# Nanobody design against a CRM domain-containing protein

Target, a CRM domain-containing protein from Pseudomonadota: MNPIEKKKLKAQAHPLKPVVMIGQSGLTPAVLKEINVALDAHELIKVKIRAERDERTVISEQICTETQAELVQSVGQVAVIYRKNPKK

Starting nanobody, the binder, numbered sequentially along its chain: QVQLVESGGGLVQPGGSLRLSCAASGFTFSSYIMSWVRQAPGEGFEWVSSISLMGLTLDGDSAKGRFTTSRDDAKNTLYLQMSNLQPEDTGVYYCATTKPGKGRGSYDSWGQGTQVTVSS

The two are predicted to dock like this:
Amino acid sequence: MNPIEKKKLKAQAHPLKPVVMIGQSGLTPAVLKEINVALDAHELIKVKIRAERDERTVISEQICTETQAELVQSVGQVAVIYRKNPKK
Amino acid sequence: QVQLVESGGGLVQPGGSLRLSCAASGFTFSSYIMSWVRQAPGEGFEWVSSISLMGLTLDGDSAKGRFTTSRDDAKNTLYLQMSNLQPEDTGVYYCATTKPGKGRGSYDSWGQGTQVTVSS
């Protein structure tokens, strides 16, 4: 993703609310499926990760690896991720 | 030495089914995103599907509703169950490893492919 595209996505993400929350159980198969459905529907989503900083980084990397999404930004406990749906 | 060996291709009639297998060796299979990619005669490569480490499947347009991708980490094997095959599905089907974070178009290693021919 080039810097121009990333800046556009950050602006588009600003008014969004988290659609998926990750709690103490971490990234489970059920949560992963939920994130995948949200990415297919919306392409650009916020995921709230209720964990400490080091763990949040690991979880956000894992999410992007598993879903083949790109990390747009991290703000506090919120990760903004993007995956284009070629069917749209 | 990474090796990916596809099998299970063949000649089928329209509406038929095939199950493709990809036997993997030389790397930690369970740590890689695995993909199926196909190439029709005279065409470029088309992404068919991918399956993640935790088993999440992503399907291309050609696979949705007709193909099921699975993996068996204990056997180091990737599968593609194809149903309701049509002449447009004719081509060589490749098994590939996908680089983490690079998306569906970035493949590290490929098999030699298995031929699927759908014809009356």
């Amino acid at each position: 993703m080039n810097p121009i595209e990333k800046k556009k996505l950050k602006a588009q993400a600003h008014p969004l609310k988290p659609v998926v929350m990750i709690g103490q159980s971490g990234l489970t198969p059920a949560v992963l499926k939920e994130i995948n459905v949200a990415l297919d529907a919306h392409e650009l989503i916020k995921v709230k990760i209720r964990a400490e900083r080091d763990e949040r980084t690991v979880i956000s990397e894992q999410i992007c690896t598993e879903t083949q999404a790109e990390l747009v930004q991290s703000v506090g406990q919120v990760a903004v991720i993007y995956r284009k749906n070629p069917k749209k | 030495q990474v090796q990916l060996v596809e099998s299970g291709g063949g000649l089928v009639q329209p509406g038929g089914s095939l199950r493709l297998s990809c036997a993997a060796s030389g790397f930690t299979f369970s740590s890689y995103i695995m993909s199926w990619v196909r190439q029709a005669p005279g065409e470029g490569f088309e992404w068919v599907s991918s399956i993640s480490l935790m088993g999440l499947t992503l399907d291309g347009d050609s696979a949705k509703g007709r193909f099921t991708t699975s993996r068996d980490d204990a056997k180091n094997t990737l599968y593609l169950q194809m149903s309701n095959l049509q002449p447009e599905d004719t081509g060589v089907y490749y098994c590939a490893t996908t680089k983490p974070g690079k998306g569906r178009g970035s493949y590290d290693s490929w098999g030699q492919g298995t031929q699927v021919t759908v014809s009356s």

All structures were predictions, and computation rather than measurement decided whether an edit strengthened binding, weakened it or left it alone.

## CDR2 and CDR3 around the target's Glu66 and Gln68

The first step put methionine in place of Leu53 and glutamine in place of Leu58, both in the binder's CDR2, and proline in place of Gly103 in CDR3. Leu53 had made a backbone hydrogen bond to the target's Glu66. Leu58 had rested against the target's Gln68, which Gly103 only grazed. Computed binding went up, and this variant became the parent sequence, the design that later edits were made on and compared with.

Met53 kept the backbone bond and lay against the target's Thr65 and Glu66, while Gln58 hydrogen-bonded to its Arg83. Pro103 and the neighboring Lys102 gained backbone hydrogen bonds to the target's Gln68. Elsewhere, the binder's Leu56 reached the target's Lys33, and framework Asp61 formed a salt bridge with the target's Lys87. Glutamine probably suited this polar patch better than leucine, and proline may have steadied CDR3, but no edit could be credited alone.

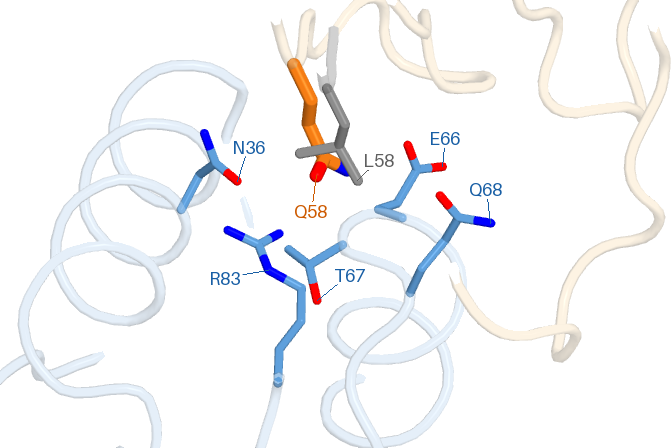
Glutamine (orange) in place of the binder's Leu58 (gray), with target residues including Asn36, Gln68 and Arg83 in blue. These views use one predicted model apiece and draw its polar contacts as dashes; the text counts only contacts that most of the models share.

The second step tried leucine in place of Met53, phenylalanine in place of Met54 and aspartate in place of Gly105. Met53 had touched the target's Thr65 and Glu66. Met54 had nestled among its Leu27, Thr28, Pro29, Leu32 and Glu66, with a backbone hydrogen bond to Glu66, whereas Gly105 had no lasting contact. Predicted affinity was far lower, and the complex could not be modelled reliably. Leucine at 53 had been accommodated in the starting design, so suspicion fell more on a rigid ring at 54 or a new charge at 105.

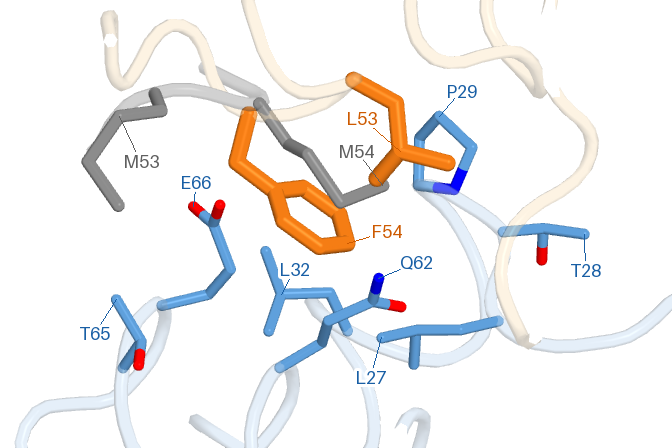
Phenylalanine in place of Met54 and leucine in place of Met53, near the target's Pro29, Leu32, Thr65 and Glu66.

Next came valine in place of Thr57, proline in place of Gln58 and glutamine in place of Arg104. Thr57 had only brushed the target's Asn36, and Gln58 had bonded to its Arg83. Arg104, in CDR3, had formed a salt bridge with the target's Asp40 and leaned on its Gln68 and Arg83, despite sharing the latter's charge. Computed binding fell sharply, with no dependable placement of the binder. Glutamine cannot make a salt bridge, and proline lacks a polar side chain and restricts the backbone, so either could have contributed.

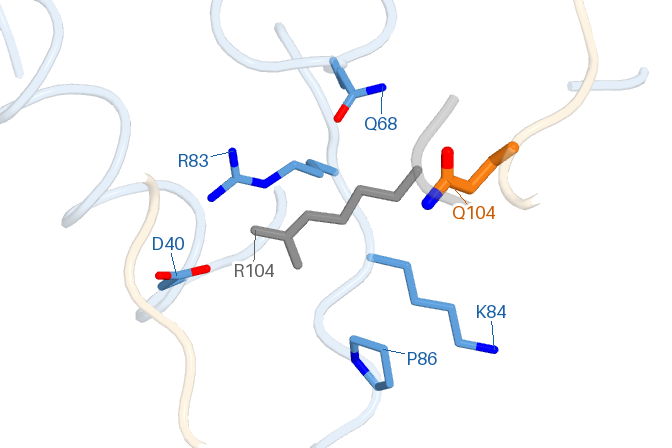
Glutamine in place of Arg104, laid onto the parent's pose, near the target's Asp40, Gln68 and Arg83.

The fourth step combined valine in place of Ile33 in CDR1 with asparagine in place of Thr98 and isoleucine in place of Pro103 in CDR3. All three old residues had met the target's Gln68: Ile33 by packing, Thr98 only faintly and Pro103 through a backbone hydrogen bond. The variant had much lower predicted affinity and an uncertain pose. A shorter side chain at 33 or a looser CDR3 might have disturbed the fit around that glutamine.

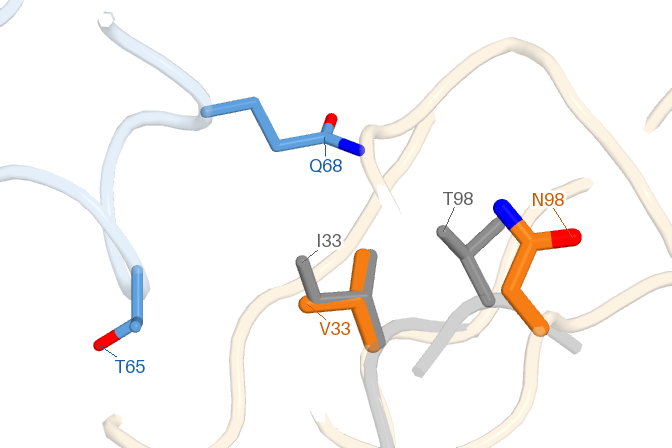
Valine in place of Ile33 and asparagine in place of Thr98, superimposed on the parent's pose beside the target's Thr65 and Gln68.

The fifth step placed leucine at Met54, asparagine at Pro100 and glutamine at Arg104. Met54 had occupied the patch around the target's Pro29 and Leu32, Pro100 had touched its Thr65, and Arg104 had paired with its Asp40. Computed binding went down steeply, and no trustworthy pose emerged. Leucine is hydrophobic like methionine, but its branched shape may have fitted poorly. Losing the proline's rigidity or the arginine's charge was just as plausible a cause.

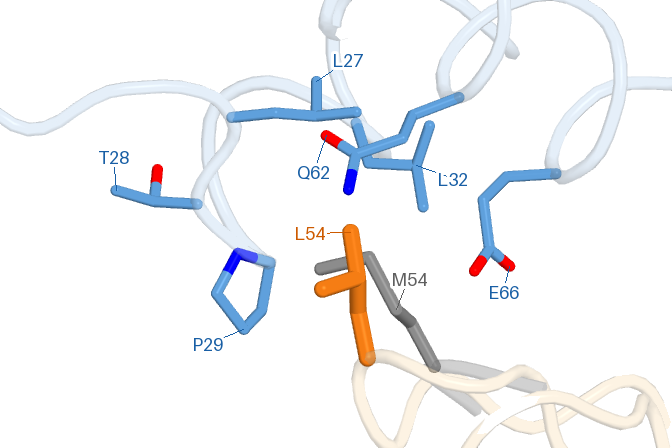
Leucine in place of Met54, among the target's Leu27, Thr28, Pro29, Leu32 and Glu66.

## CDR1 beside the target's Gln68

The sixth step made a single edit, threonine in place of Ile33, whose side chain had lain against the target's Gln68. Predicted affinity was far lower, and the binder's position became uncertain. Threonine keeps isoleucine's branching near the backbone but is smaller and more polar. The result suggested that nonpolar bulk mattered here, in line with the earlier variant containing valine.

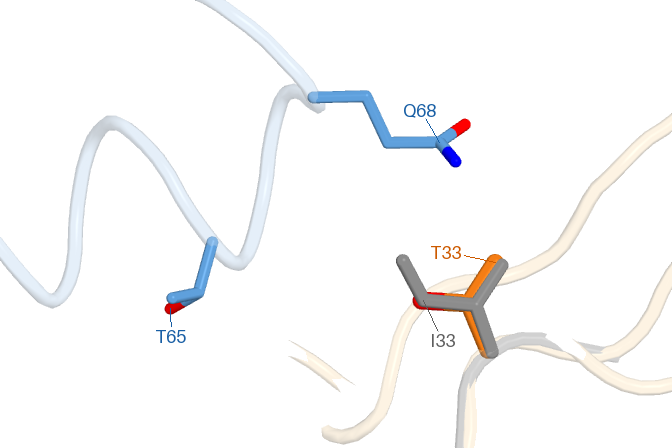
Threonine in place of Ile33, overlaid on the parent's pose near the target's Thr65 and Gln68.

## CDR2 and its neighbors along the target's helices

In the seventh step, valine stood in place of Leu56, which had touched the target's Leu32, Lys33, Asn36 and Thr67. Computed binding went up, and the edit was carried forward into a new parent sequence.

Val56 kept the target's Leu32 and Lys33, gave up Asn36 and Thr67, and reached Pro29. The binder's Gln58 now rested on the target's Asn36, while Met53 lost its backbone bond to the target's Glu66. Near the target's Lys87, the binder's Asp61 lost its packing but kept its salt bridge, and the binder's Lys64 no longer held a like charge close by. The smaller hydrophobic side chain may have let CDR2 settle more comfortably against the helix.

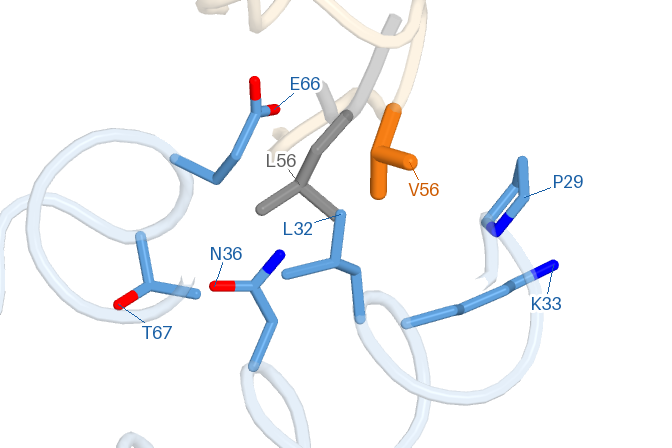
Valine in place of Leu56, beside the target's Pro29, Leu32, Lys33 and Asn36.

The eighth step introduced tyrosine in place of Met53, asparagine in place of Met54 and tyrosine in place of Gln58. The methionines had together covered the target's Thr28, Pro29, Leu32, Thr65 and Glu66, and Gln58 had met its Asn36 and Arg83. A large drop in computed binding followed, without a credible pose. The rings might have crowded the interface, and asparagine offered little to a hydrophobic patch, but this variant could not separate those effects.

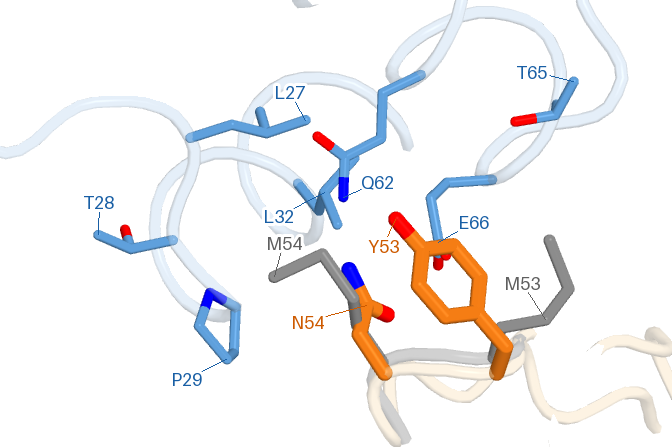
Asparagine in place of Met54 and tyrosine in place of Met53, laid onto the parent's pose near the target's Pro29, Leu32, Thr65 and Glu66.

The ninth step brought leucine in place of Ile33, aspartate in place of Thr57 and tyrosine in place of Pro103. Ile33 had packed against the target's Gln68, Pro103 had bonded to it through the backbone, and Thr57 had skimmed the target's Asn36. Predicted affinity came out much lower.

Leu33 still touched the target's Gln68 and the binder's Thr98 joined it, while Met53 regained its backbone bond to the target's Glu66. Asp57 found no stable partner, and Tyr103 lay against the target's Arg83 without the bond to Gln68. Losing that bond and the proline's stiffness may have outweighed the new contacts, though the other edits could also have been responsible.

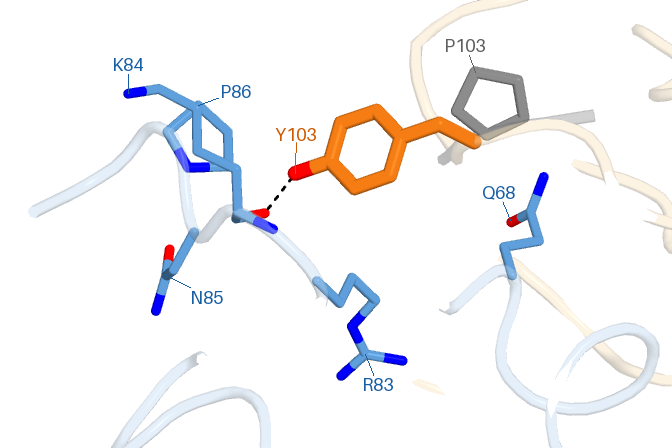
Tyrosine in place of Pro103, near the target's Gln68, Arg83 and Pro86.

The tenth step tested asparagine in place of Met54 by itself. The methionine had contacted the target's Thr28, Pro29, Leu32 and Glu66, with a backbone bond to Glu66. Computed binding went down a long way. Asn54 touched and hydrogen-bonded to Glu66 but left the rest of the patch uncovered. The binder's Ser52 and Met53 also lost their packing on the target's Glu66, as did Val56 on its Lys33. A hydrogen bond apparently could not substitute for a long, flexible, nonpolar side chain, a reading consistent with the phenylalanine and leucine variants.

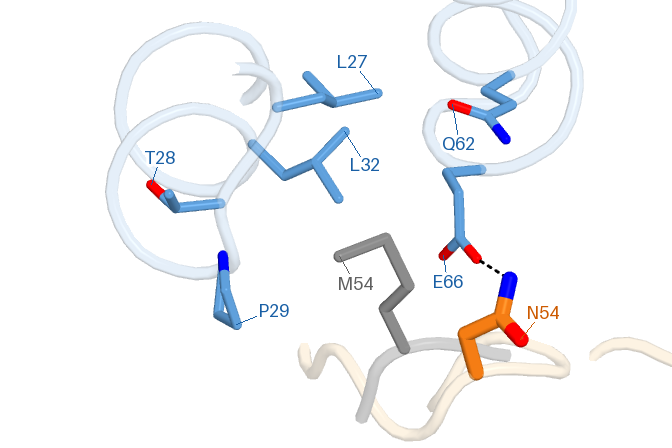
Asparagine in place of Met54, facing the target's Thr28, Pro29, Leu32 and Glu66.

The eleventh step tested tyrosine in place of Met53 alone, where methionine had lain across the target's Thr65 and Glu66. Predicted affinity was far lower, and the model found no convincing arrangement of the pair. Both leucine and methionine had fitted here, so the broad, rigid ring was probably too bulky.

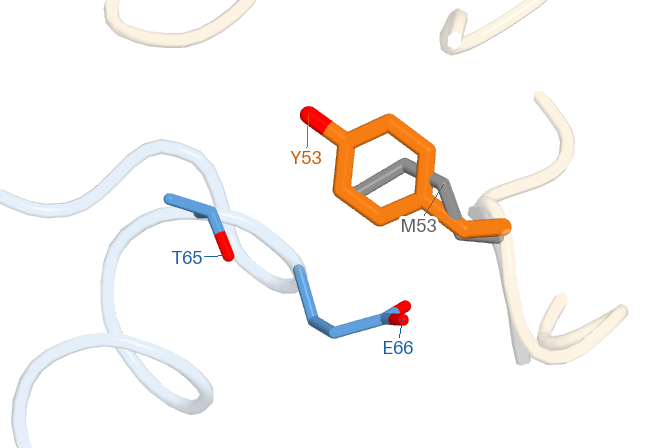
Tyrosine in place of Met53, next to the target's Thr65 and Glu66.

In the twelfth step, serine stood in place of Thr57, which had hardly touched the target's Asn36. Computed binding stayed about level, and the parent sequence was retained. Ser57 made the same glancing contact, and Met53 recovered its backbone bond to the target's Glu66 without evident benefit. Threonine's extra methyl group seemed to contribute little.

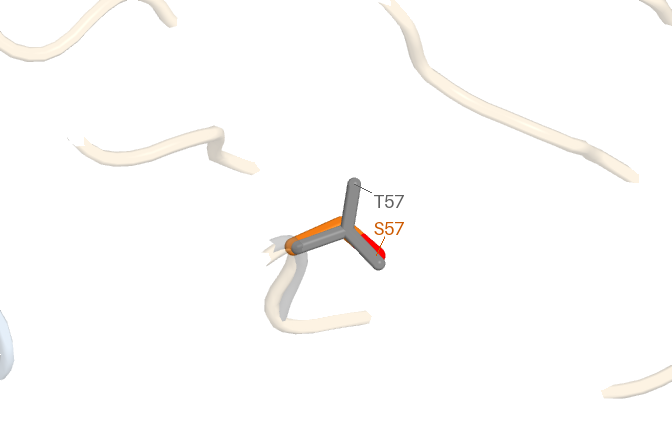
Serine in place of Thr57, with no target residue close enough to be drawn.

## CDR3 and the rim of CDR2

The thirteenth step put tyrosine in place of Lys102, which had hydrogen-bonded to the target's Gln68 through its backbone. Computed binding dropped markedly. Tyr102 kept that bond, but the adjacent Pro103 lost its own to the same glutamine. The side chain may therefore have acted indirectly, by shaping the loop.

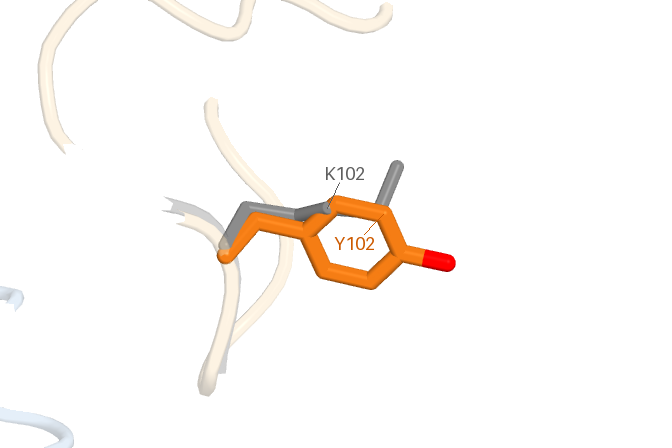
Tyrosine in place of Lys102, with no target residue near enough to appear.

The fourteenth step tried aspartate in place of Ser52 in CDR2. The serine had sat against the target's Glu66 and hydrogen-bonded to it. This gave much lower predicted affinity and no reliable pose. Serine's hydroxyl can donate a hydrogen bond to a carboxylate, whereas aspartate normally cannot and would probably have repelled the glutamate.

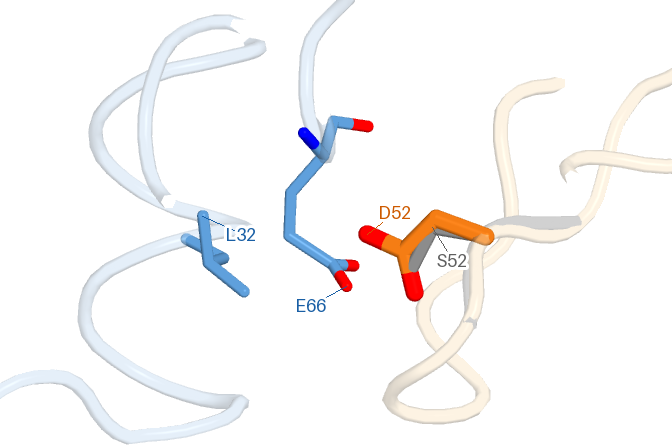
Aspartate in place of Ser52, superimposed on the parent's pose near the target's Leu32 and Glu66.

The fifteenth step put valine in place of Lys102, again at the site of a backbone bond to the target's Gln68. Computed binding went down, though less than with tyrosine. Val102 preserved its bond while Pro103 once more lost its own. Both an aromatic and a small branched residue thus seemed to unsettle a loop shape that lysine supported. The contacts did not explain why tyrosine cost more.

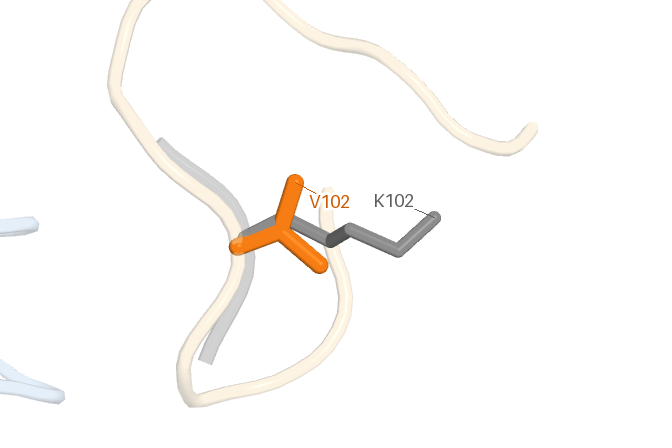
Valine in place of Lys102, with no target residue within drawing range.

The sixteenth step combined histidine in place of Met54, asparagine in place of Thr98 and serine in place of Arg104. Met54 had covered the target's Pro29 and Leu32, Thr98 had grazed its Gln68, and Arg104 had bridged to its Asp40. Predicted affinity was far lower, and the pose was unresolved. Removing hydrophobic packing and a salt bridge together plausibly weakened both loops, but their shares could not be told apart.

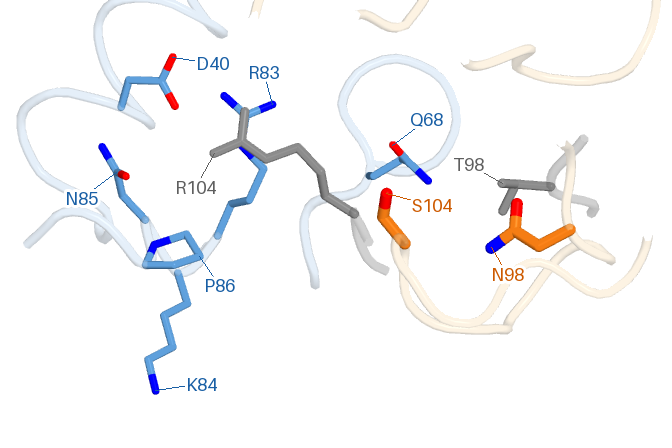
Serine in place of Arg104 and asparagine in place of Thr98, overlaid on the parent's pose near the target's Asp40, Gln68 and Arg83.

## The whole interface

The best design overall came from the seventh step and carried Met53, Val56, Gln58 and Pro103. Its predicted affinity was far higher than that of the starting nanobody, and its interface was modelled with confidence.

Its sequence: QVQLVESGGGLVQPGGSLRLSCAASGFTFSSYIMSWVRQAPGEGFEWVSSISMMGVTQDGDSAKGRFTTSRDDAKNTLYLQMSNLQPEDTGVYYCATTKPGKPRGSYDSWGQGTQVTVSS

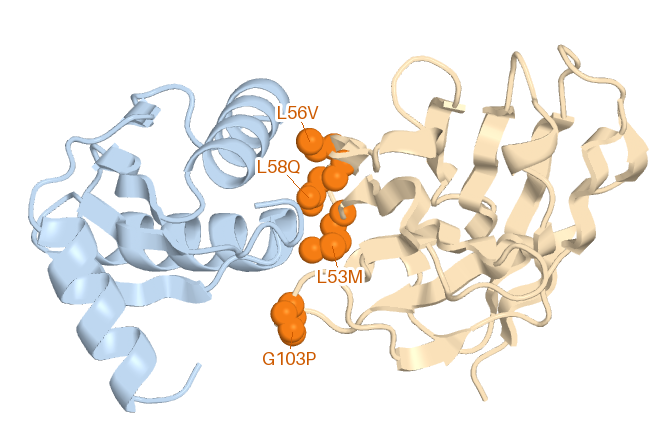
The final complex, with the target pale blue, the binder pale orange and side chains that differ from the start as orange spheres.

The predictions favored a binder that covered the target's Pro29 and Leu32 with nonpolar CDR2 side chains: a long, flexible methionine at 54 and a compact valine at 56. Beside the target's Glu66, they favored a small hydrogen-bond donor at 52 and a slender, non-aromatic residue at 53. Position 57 accepted threonine or serine.

Around the target's Gln68, they favored isoleucine at 33 and a CDR3 whose Lys102 and Pro103 both offered backbone hydrogen bonds. The binder's Gln58, Asp61 and Arg104 supplied polar partners for the target's Arg83, Lys87 and Asp40, respectively, although neither they nor Pro103 were tested singly.

The clearest things to avoid, according to the predictions, were a small polar residue at 33, an acid at 52, a bulky ring at 53, a short polar side chain at 54, and tyrosine or valine in place of Lys102.